# A helical minibinder against AlgF

A proline, set in a loop between an asparagine and a valine, marks this site on AlgF, an alginate biosynthesis protein from Pseudomonas aeruginosa. Around it, strands and loops mix small hydrophobic side chains with polar and charged ones. Every structure and binding effect described here is computed, not measured.

The target sequence: DEGALYGPQAPKGSAFVRAYNAGNSELDVSVGSTSLNDVAPLGSSDFKFLPPGSYTAQVGQQSLPVKLDPDSYYTLVSQPGGKPQLVAEPPFKNKQKALVRVQNLSGSKLTLKTADGKTDVVKDVGPQSHGDREINPVKVNLALFDGSKKVSDLKPVTLARGEVVCLYVTGSGGKLAPVWVKRPVKAD

The 66-residue starting binder: NDNDRDDERLERILSILLQILDRMDRRLERMLRDRDRVSGRDRRRLRRRRRRVQRMRLMLYPIAFN

The two are predicted to dock like this:
């Protein structure tokens, strides 16, 4: 019952959308009658629900045809110099663990490791791809690597029981912009 | 539900230990980078200490990630 956490309960079978803004100015997004406005640079909106179906999403000044399935979570990503993308969020129902995902929207193959570089957490995530790992709830210091080279230290991340925490990686060359974006767990 | 509370306590302890070890590792790294302040014998001692911190984290990471 994901809707009860954030206000009115979503009707059964709803789809859920949020926006992620990898740009450098405020972002407005709309999907059908649902608006996700004033999304700050390197920030995300909360999820909103809407009926499943086909829509033409407006992502800033650009359009994106989307098909939203029931009971599914999506993030509409805007990034400079690129087309908007619809990212299907991973389904995750294990209330005893957390899910960490690397959503690699860059052109580099990346591995998420502990910050010391000695333990792989999510290995070999190719360009325009993703990788997932279920881990125990924990607060941990992680970093992104391209092969053996650390390309980004990341803010410490806390993974809570039942939570999905995605690292959205945008940018190119030597200027990647990784940001942790969480999907809150529904309270029982 | 006693199991849930015990699990949460252990998760908190694990998180605290990993943060302490990370801070220790970063401090030792900074000390090793400062060549003007550290003699060769002292550098070897700091490196051994750092390896012990890193080994402790390697023992704890499987608990976090598995």
């Amino acid at each position: 019952d994901e809707g009860a956490l954030y206000g009115p309960q979503a009707p059964k079978g709803s789809a859920f959308v949020r926006a992620y803004n990898a740009g450098n100015s405020e972002l407005d997004v709309s999907v059908g009658s649902t608006s996700l406005n004033d999304v700050a640079p390197l920030g995300s909106s909360d999820f909103k629900f809407l009926p499943p179906g086909s829509y033409t999403a407006q992502v800033g000044q650009q359009s994106l045809p989307v098909k939203l399935d029931p009971d599914s979570y999506y993030t509409l990503v805007s990034q400079p110099g690129g087309k908007p993308q619809l990212v299907a969020e991973p389904p995750f129902k294990n209330k005893q663990k957390a899910l960490v995902r690397v959503q690699n929207l860059s052109g580099s193959k990346l591995t998420l490791k502990t910050a010391d570089g000695k333990t792989d957490v999510v290995k070999d995530v190719g360009p325009q791809s993703h990788g997932d790992r279920e881990i125990n709830p924990v607060k941990v210091n992680l970093a992104l690597f391209d092969g053996s080279k650390k390309v980004s230290d990341l803010k410490p991340v806390t993974l809570a029981r039942g939570e999905v925490v995605c690292l959205y990686v945008t940018g190119s060359g030597g200027k990647l912009a990784p940001v942790w974006v969480k999907r809150p767990v529904k309270a029982d | 539900n006693d199991n849930d509370r015990d699990d949460e306590r252990l998760e908190r302890i694990l998180s605290i230990l990993l943060q302490i070890l990370d801070r220790m590792d970063r401090r030792l790294e900074r000390m090793l980078r400062d060549r003007d302040r550290v003699s060769g014998r002292d550098r070897r001692r700091l490196r051994r200490r750092r390896r012990r911190v890193q080994r402790m984290r390697l023992m704890l990471y499987p608990i976090a990630f598995n």

The binder's first helix sets Glu11 against the target's Pro137 and Arg161, Leu14 against Val138, Ser15 and Gln19 against Lys139, and Asp22 against Asn141. Its second helix covers the target from Thr114 to Val121, and its tail reaches Lys97, Arg133 and Asn136. In the prose, residues numbered up to 66 are the binder's and higher ones are the target's. Each mutant is made from, and compared with, the best design so far, called the reference.

## The second helix and the Thr114 to Val121 surface

The first mutant combines Q54Y and Y61S, both in the second helix, and scores far below the starting design. Gln54 only grazes Lys118, whereas Tyr61 lies against Thr114 and Thr119, a surface that serine is too small to cover. Losing the ring is a plausible cause, but the mutant cannot be placed reliably on the target, and neither change is isolated.

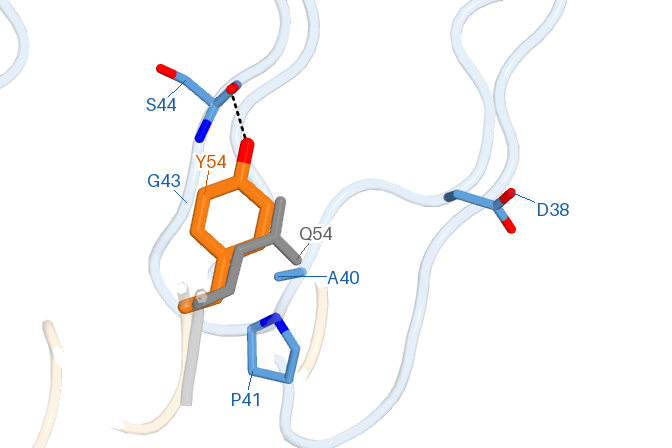
Q54Y, with the old binder laid onto the new pose, the old side chain gray, the new one orange, and target Asp38, Ala40, Pro41, Gly43 and Ser44 blue. In every panel, a dashed line is a polar contact in that particular model; only those that persist from model to model count as bonds in the text.

E8Q with F65Q is predicted to bind much more weakly. Glu8, early in the first helix, hardly reaches Arg161. Phe65, at the end of the second, nestles among Thr114, Thr119, Val121 and Ile135, where a polar amide would be a poor substitute for its ring. That is only an inference, since the paired changes leave no trustworthy pose.

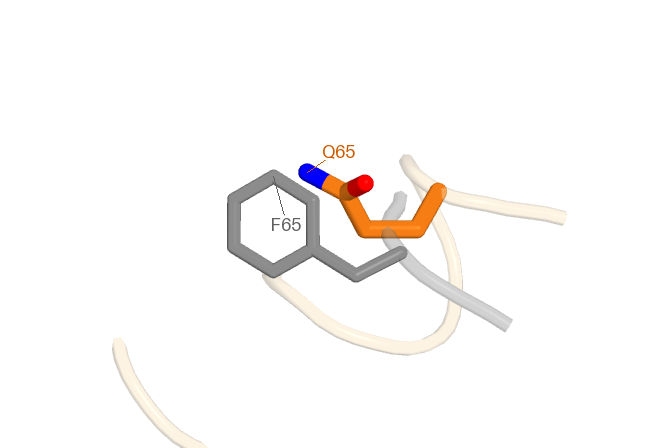
F65Q, with the old binder laid onto the new pose and no target residue close enough to draw.

Together, D22E and L58E are computed to be unfavorable. Glu22 keeps the aspartate's hydrogen bond and packing with Asn141. In the second helix, Leu58 only brushes Lys118 and Thr119, while Glu58 forms a salt bridge with Lys118 but also approaches Asp116. Repulsion from that aspartate may outweigh the new pairing.

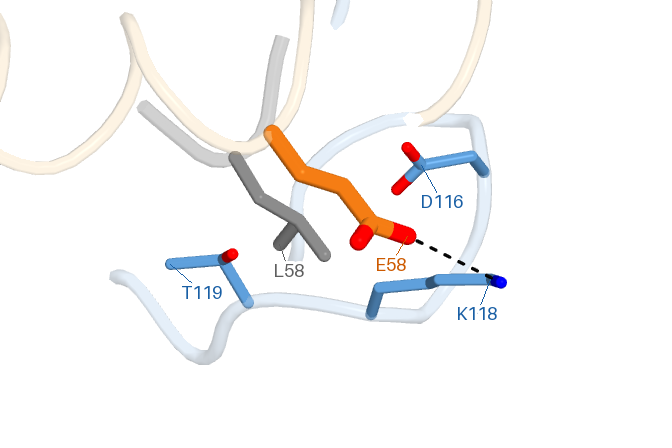
L58E beside target Asp116, Lys118 and Thr119.

## Val138 and the binder's tail

L14I, in the first helix, scores about level with the reference. Leucine rests on Val138, which isoleucine only skims, and the hydrogen bond to Asn141 passes from Asp22 to Gln19. The change is not kept.

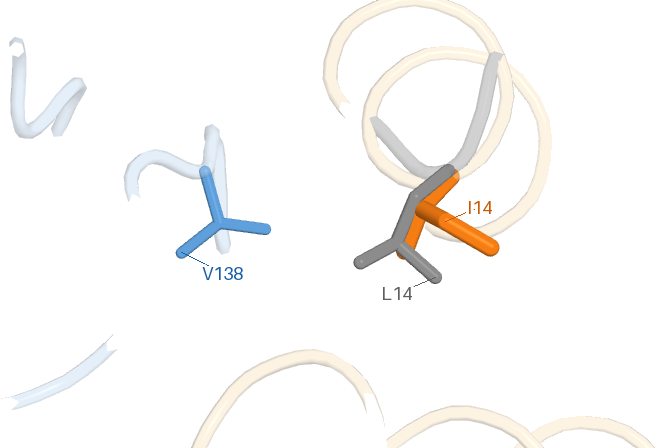
L14I next to target Val138.

Pairing L17A with F65L gives a mutant that scores far below the reference. Leu17, in the first helix, has no steady target contact, so alanine might act through the binder's own fold, while leucine at 65 offers less surface to the patch around Val121 and Ile135. With no dependable pose, neither effect can be confirmed.

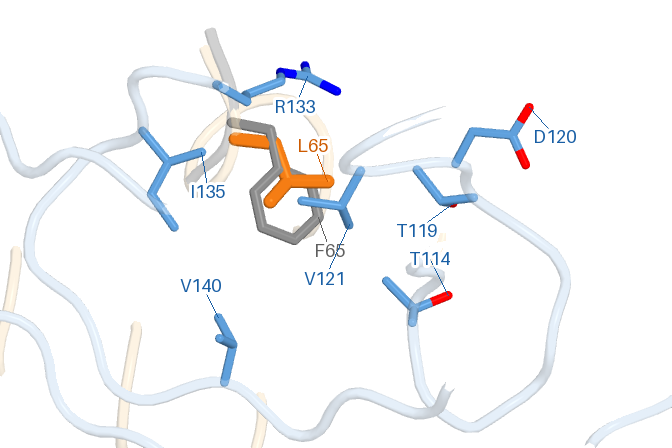
F65L among target Thr114, Thr119, Val121, Arg133, Ile135 and Val140.

L58Y and N66D leave predicted binding essentially unchanged. Tyr58 leans on Lys118 more fully than leucine does. At the binder's last position, aspartate turns a hydrogen bond with Arg133 into a salt bridge and retains the backbone bond to Lys97. Such contacts with flexible, charged side chains may be worth little in water, and the starting design remains the reference.

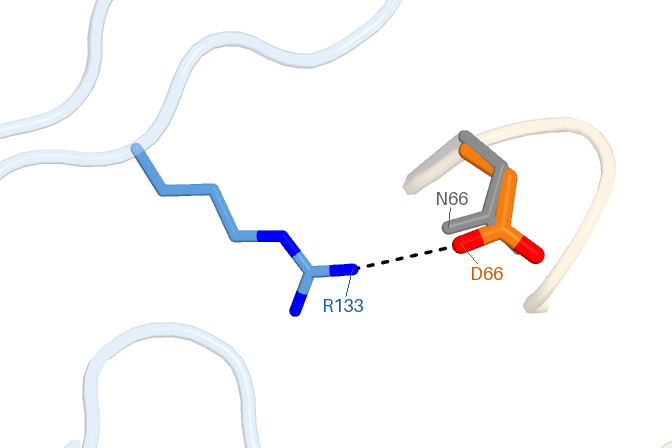
N66D with target Arg133.

## The Lys139 to Asn141 strand and its neighbors

S15D with D22L, both in the first helix, is computed to be strongly unfavorable. Ser15 hydrogen-bonds to the backbone of Lys139, and Asp22 to Asn141. Aspartate lacks serine's hydroxyl donor and leucine's side chain cannot hydrogen-bond, so both links may be lost, although the mutant's placement is too uncertain to tell.

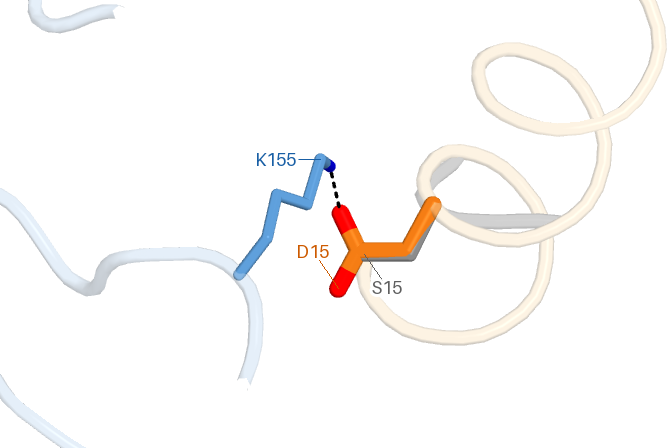
S15D near target Lys155, with the old binder laid onto the new pose.

The mutant carrying D22H and Q54N is predicted to bind more tightly, and it becomes the reference. His22 lies against Asn141 without the aspartate's hydrogen bond, and Gln19 now bonds to that asparagine instead. Asn54 makes only glancing contact with Asp116 and Lys118, but farther along its helix Tyr61 gains packing and a hydrogen bond with Asp116. Both helices seem to settle better, though the credit cannot be divided between the changes.

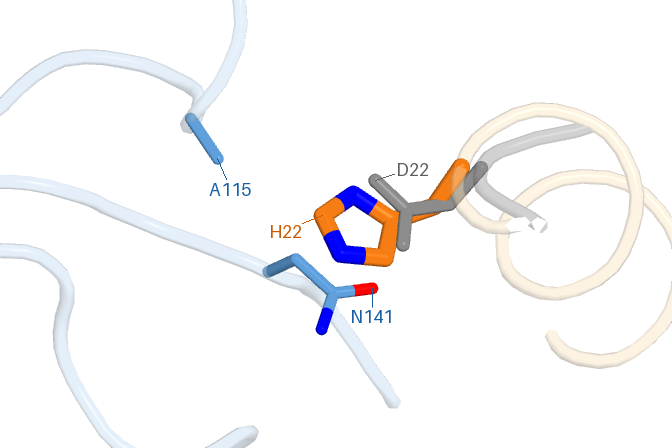
D22H beside target Ala115 and Asn141.

H22D with R57L scores below this new reference. Asp22 recovers its hydrogen bond to Asn141, while leucine at 57, in the second helix, gives up the arginine's salt bridge and scarcely meets Asp116. Tyr61 also loses its hold on Asp116, and the binder's Asp25 comes close to that like charge. Either change could be responsible.

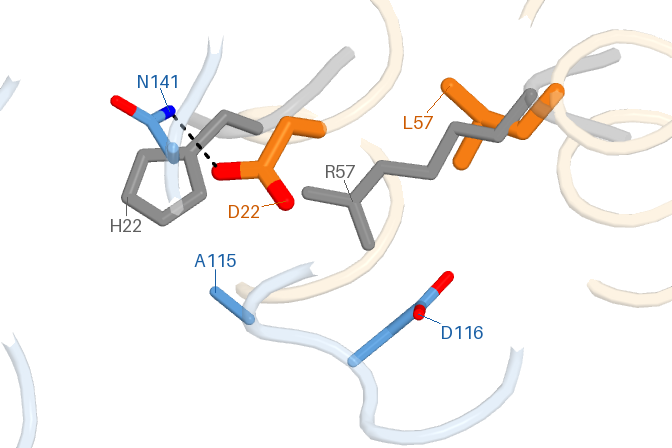
H22D and R57L with target Ala115, Asp116 and Asn141.

F65L on its own is predicted to bind more weakly. In the reference, the ring touches Val140 as well as Thr114, Thr119, Val121 and Ile135. Leucine keeps the backbone hydrogen bond to Arg133 but no longer reaches Thr114 or Val140. Elsewhere, Leu14 lifts off Val138, and Arg57 and Tyr61 lose their polar links to Asp116. Hydrophobic character alone is apparently not enough to fill this patch.

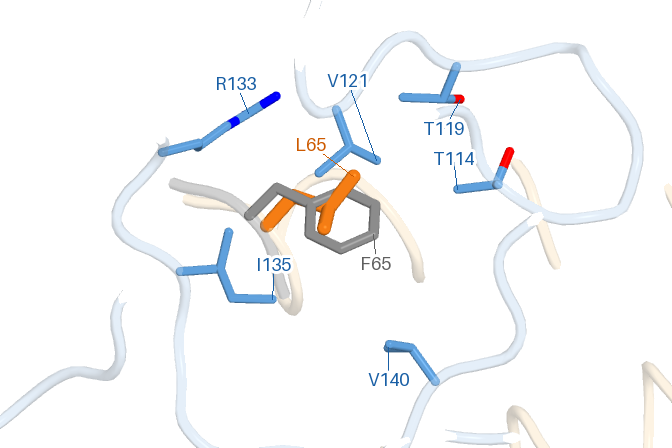
F65L surrounded by target Thr114, Thr119, Val121, Arg133, Ile135 and Val140.

The single change H22N scores far below the reference. Asparagine barely reaches Asn141, where histidine packs, and Gln19, a helical turn away, loses its packing on Lys139 and its hydrogen bonds to that residue's backbone and to Asn141. This isolates a contribution from His22, whose ring may help seat the neighboring glutamine against the strand.

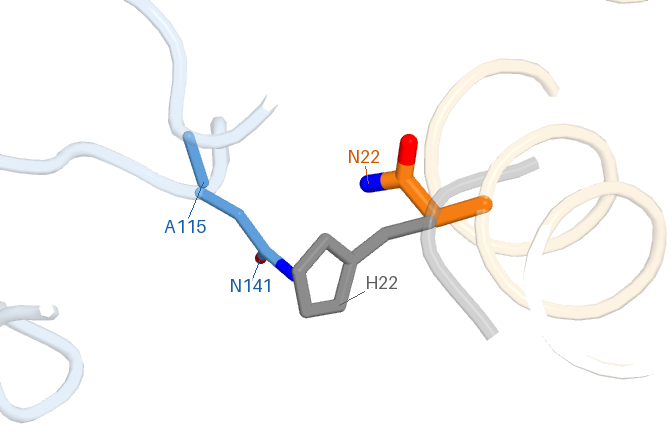
H22N near target Ala115 and Asn141.

## The first helix from Val138 to Arg161

L14I, now made alongside His22 and Asn54, is computed to be favorable and is carried forward. As before, isoleucine touches Val138 more lightly than leucine, and nothing else shifts, so the contacts do not explain the gain. A change that is neutral in one background can count in another.

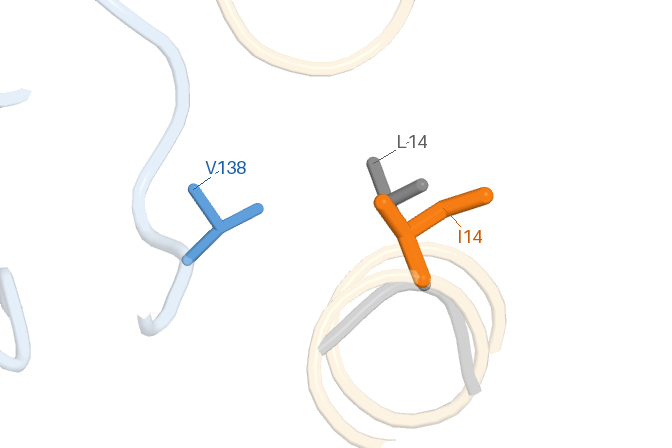
L14I beside target Val138.

With D4S and E8Y, near the start of the first helix, predicted binding stays about the same. Both acidic residues only graze Arg161. Ser4 has no steady partner, while Tyr8 lies against the arginine. The added packing brings no net benefit in this pair, and neither change is retained.

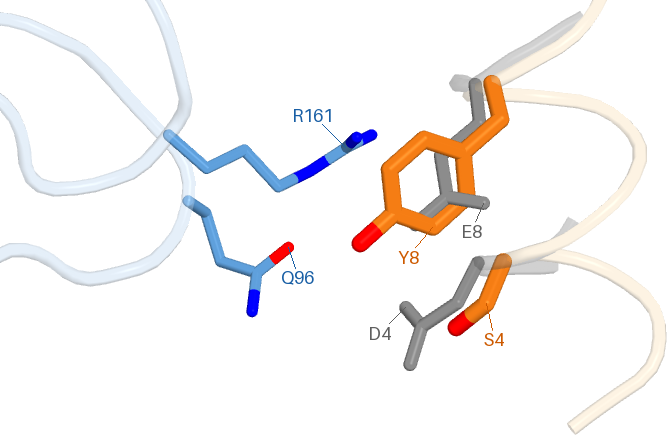
E8Y and D4S with target Gln96 and Arg161.

## Around Ile135, Asp116 and Lys139

F65L, made this time in the reference containing Ile14, is predicted to bind much more weakly. Leucine holds on to Val121, Ile135 and the backbone bond to Arg133, but lets go of Thr114, Thr119 and Val140. Asn54 and Leu58 also come away from Lys118. Again the broad ring seems to span a surface that leucine only partly covers.

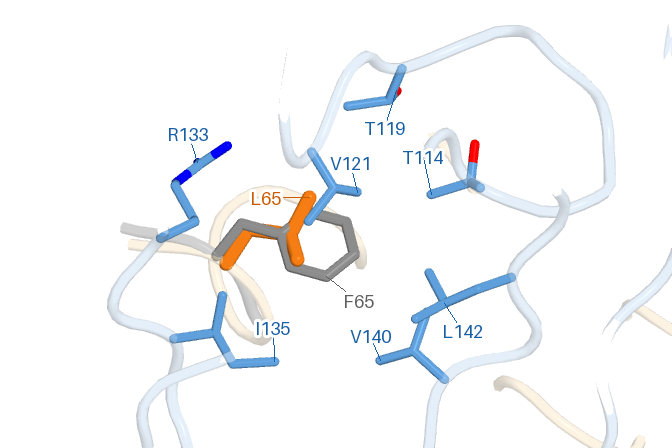
F65L amid target Thr114, Thr119, Val121, Arg133, Ile135, Val140 and Leu142.

The combination of L58D and Y61E is computed to be highly unfavorable. Asp58 trades leucine's packing on Lys118 for a salt bridge. Glu61 still touches Thr114 but loses the tyrosine's contact with Thr119 and its hydrogen bond to Asp116. The tail loosens too, with Phe65 leaving Thr119 and Asn66 losing its bond to Arg133. Both new carboxylates sit near Asp116, suggesting the same repulsion as with Glu58.

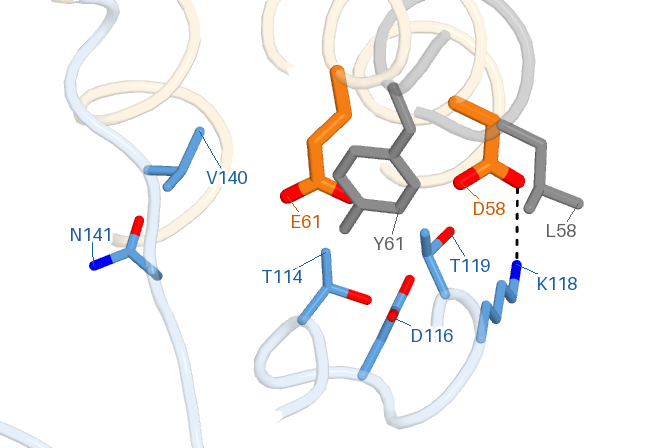
Y61E and L58D with target Thr114, Asp116, Lys118, Thr119, Val140 and Asn141.

Q19E scores below the reference. In the first helix, Gln19 packs against Lys139 and hydrogen-bonds to its backbone and to Asn141, whereas glutamate merely brushes the lysine despite their opposite charges. Phe65 also slips from Val140. The two side chains are nearly identical in shape, so the amide's ability to donate hydrogen bonds is probably what matters.

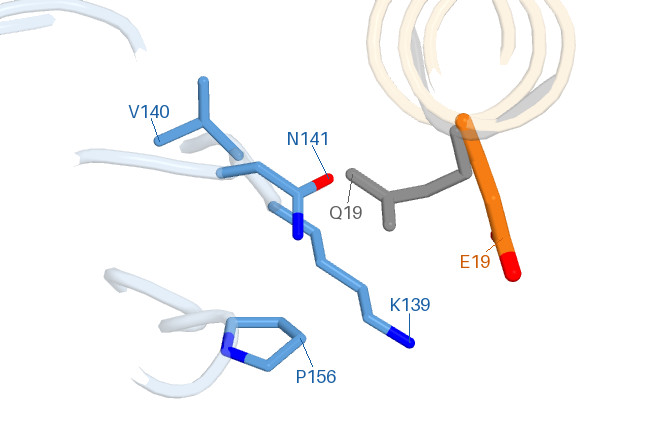
Q19E alongside target Lys139, Val140, Asn141 and Pro156.

## Along the second helix

D2P with R57L scores slightly above the reference, and both changes are kept. Position 2, at the start of the first helix, has no steady target contact as either residue. Leu57 gives up the salt bridge and hardly touches Asp116, so the contacts offer no reason for the small gain. The bridge appears dispensable here, and unlike in the earlier pairing with H22D, Tyr61 keeps its hold on Asp116.

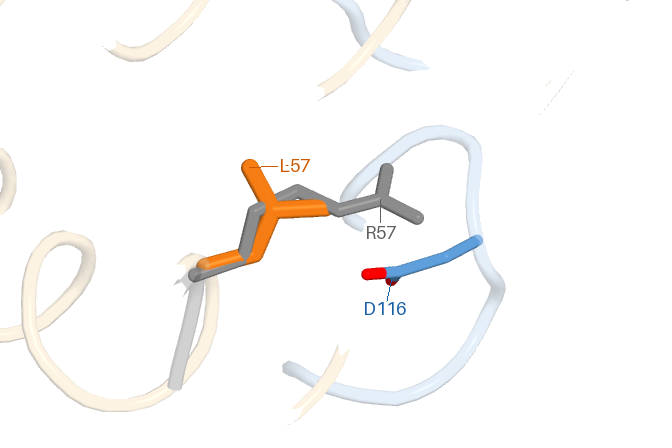
R57L next to target Asp116.

M59F is computed to be roughly neutral and is not adopted. Neither side chain at this second-helix position engages the target steadily. Glu8 gains a salt bridge with Arg161 and Ala64 a backbone hydrogen bond to Asn136, while Leu58 leaves Lys118 and Phe65 loses its backbone bond to Arg133. These indirect shifts may cancel.

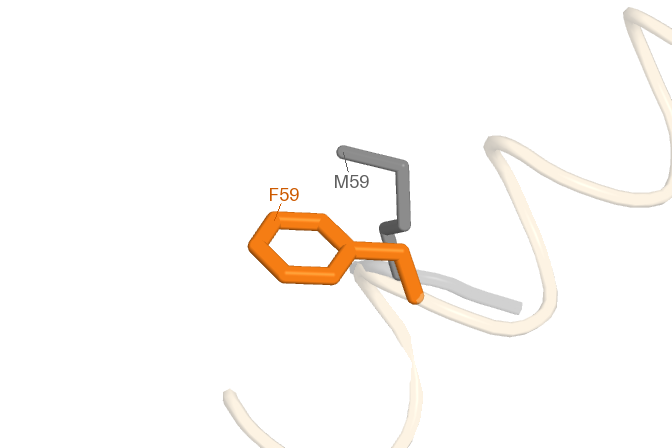
M59F, with no target residue near enough to be drawn.

I63Y together with F65Y is predicted to bind far more weakly. In the reference, Ile63 bonds to Asn136 through its backbone, and Phe65 occupies the largely nonpolar patch. An added hydroxyl at 65 might be hard to accommodate, or a ring at 63 might disturb the end of the helix. No reliable pose emerges to distinguish these ideas.

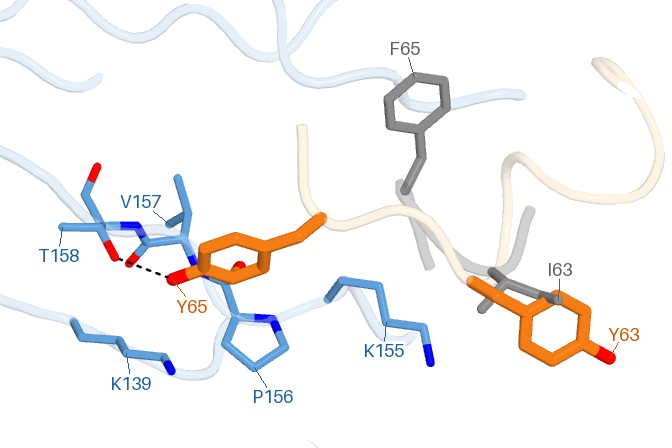
F65Y and I63Y, with the old binder laid onto the new pose, near target Lys139, Lys155, Pro156, Val157 and Thr158.

## The whole interface

The best design carries D2P, L14I, D22H, Q54N and R57L. It scores far above the starting binder, and its interface is predicted with confidence.

Its sequence: NPNDRDDERLERIISILLQILHRMDRRLERMLRDRDRVSGRDRRRLRRRRRRVNRMLLMLYPIAFN

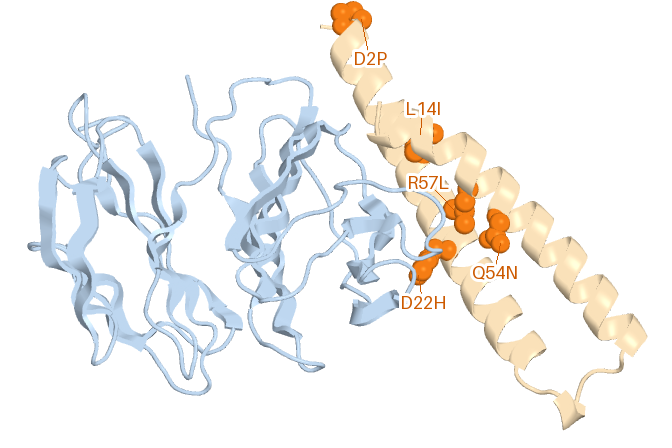
The final complex, with the target pale blue, the binder pale orange and side chains that differ from the start as orange spheres.

On the second helix, the predictions favor phenylalanine at 65, spread across the target's Thr114, Thr119, Val121, Ile135 and Val140. They also favor tyrosine at 61, covering the threonines and hydrogen-bonding to Asp116, although it is only ever replaced alongside another change. The backbone of binder residues 63 to 66 fastens the tail to Asn136, Arg133 and Lys97.

On the first helix, the favored arrangement is a glutamine at 19 bonding to the Lys139 backbone and Asn141, with histidine at 22 packed beside it. Ser15 adds a bond to the same strand, and Glu11 pairs with Arg161, though neither is tested alone. Position 14 suits a hydrophobic side chain by Val138, with isoleucine preferred once His22 and Asn54 are present.

The predictions argue against a smaller side chain at 65, glutamate at 19, asparagine at 22, and probably acidic residues at 58 or 61, close to the target's Asp116. Mutants that add salt bridges bring no computed gain here. What this surface appears to reward is broad aromatic packing and well-placed neutral hydrogen bonds.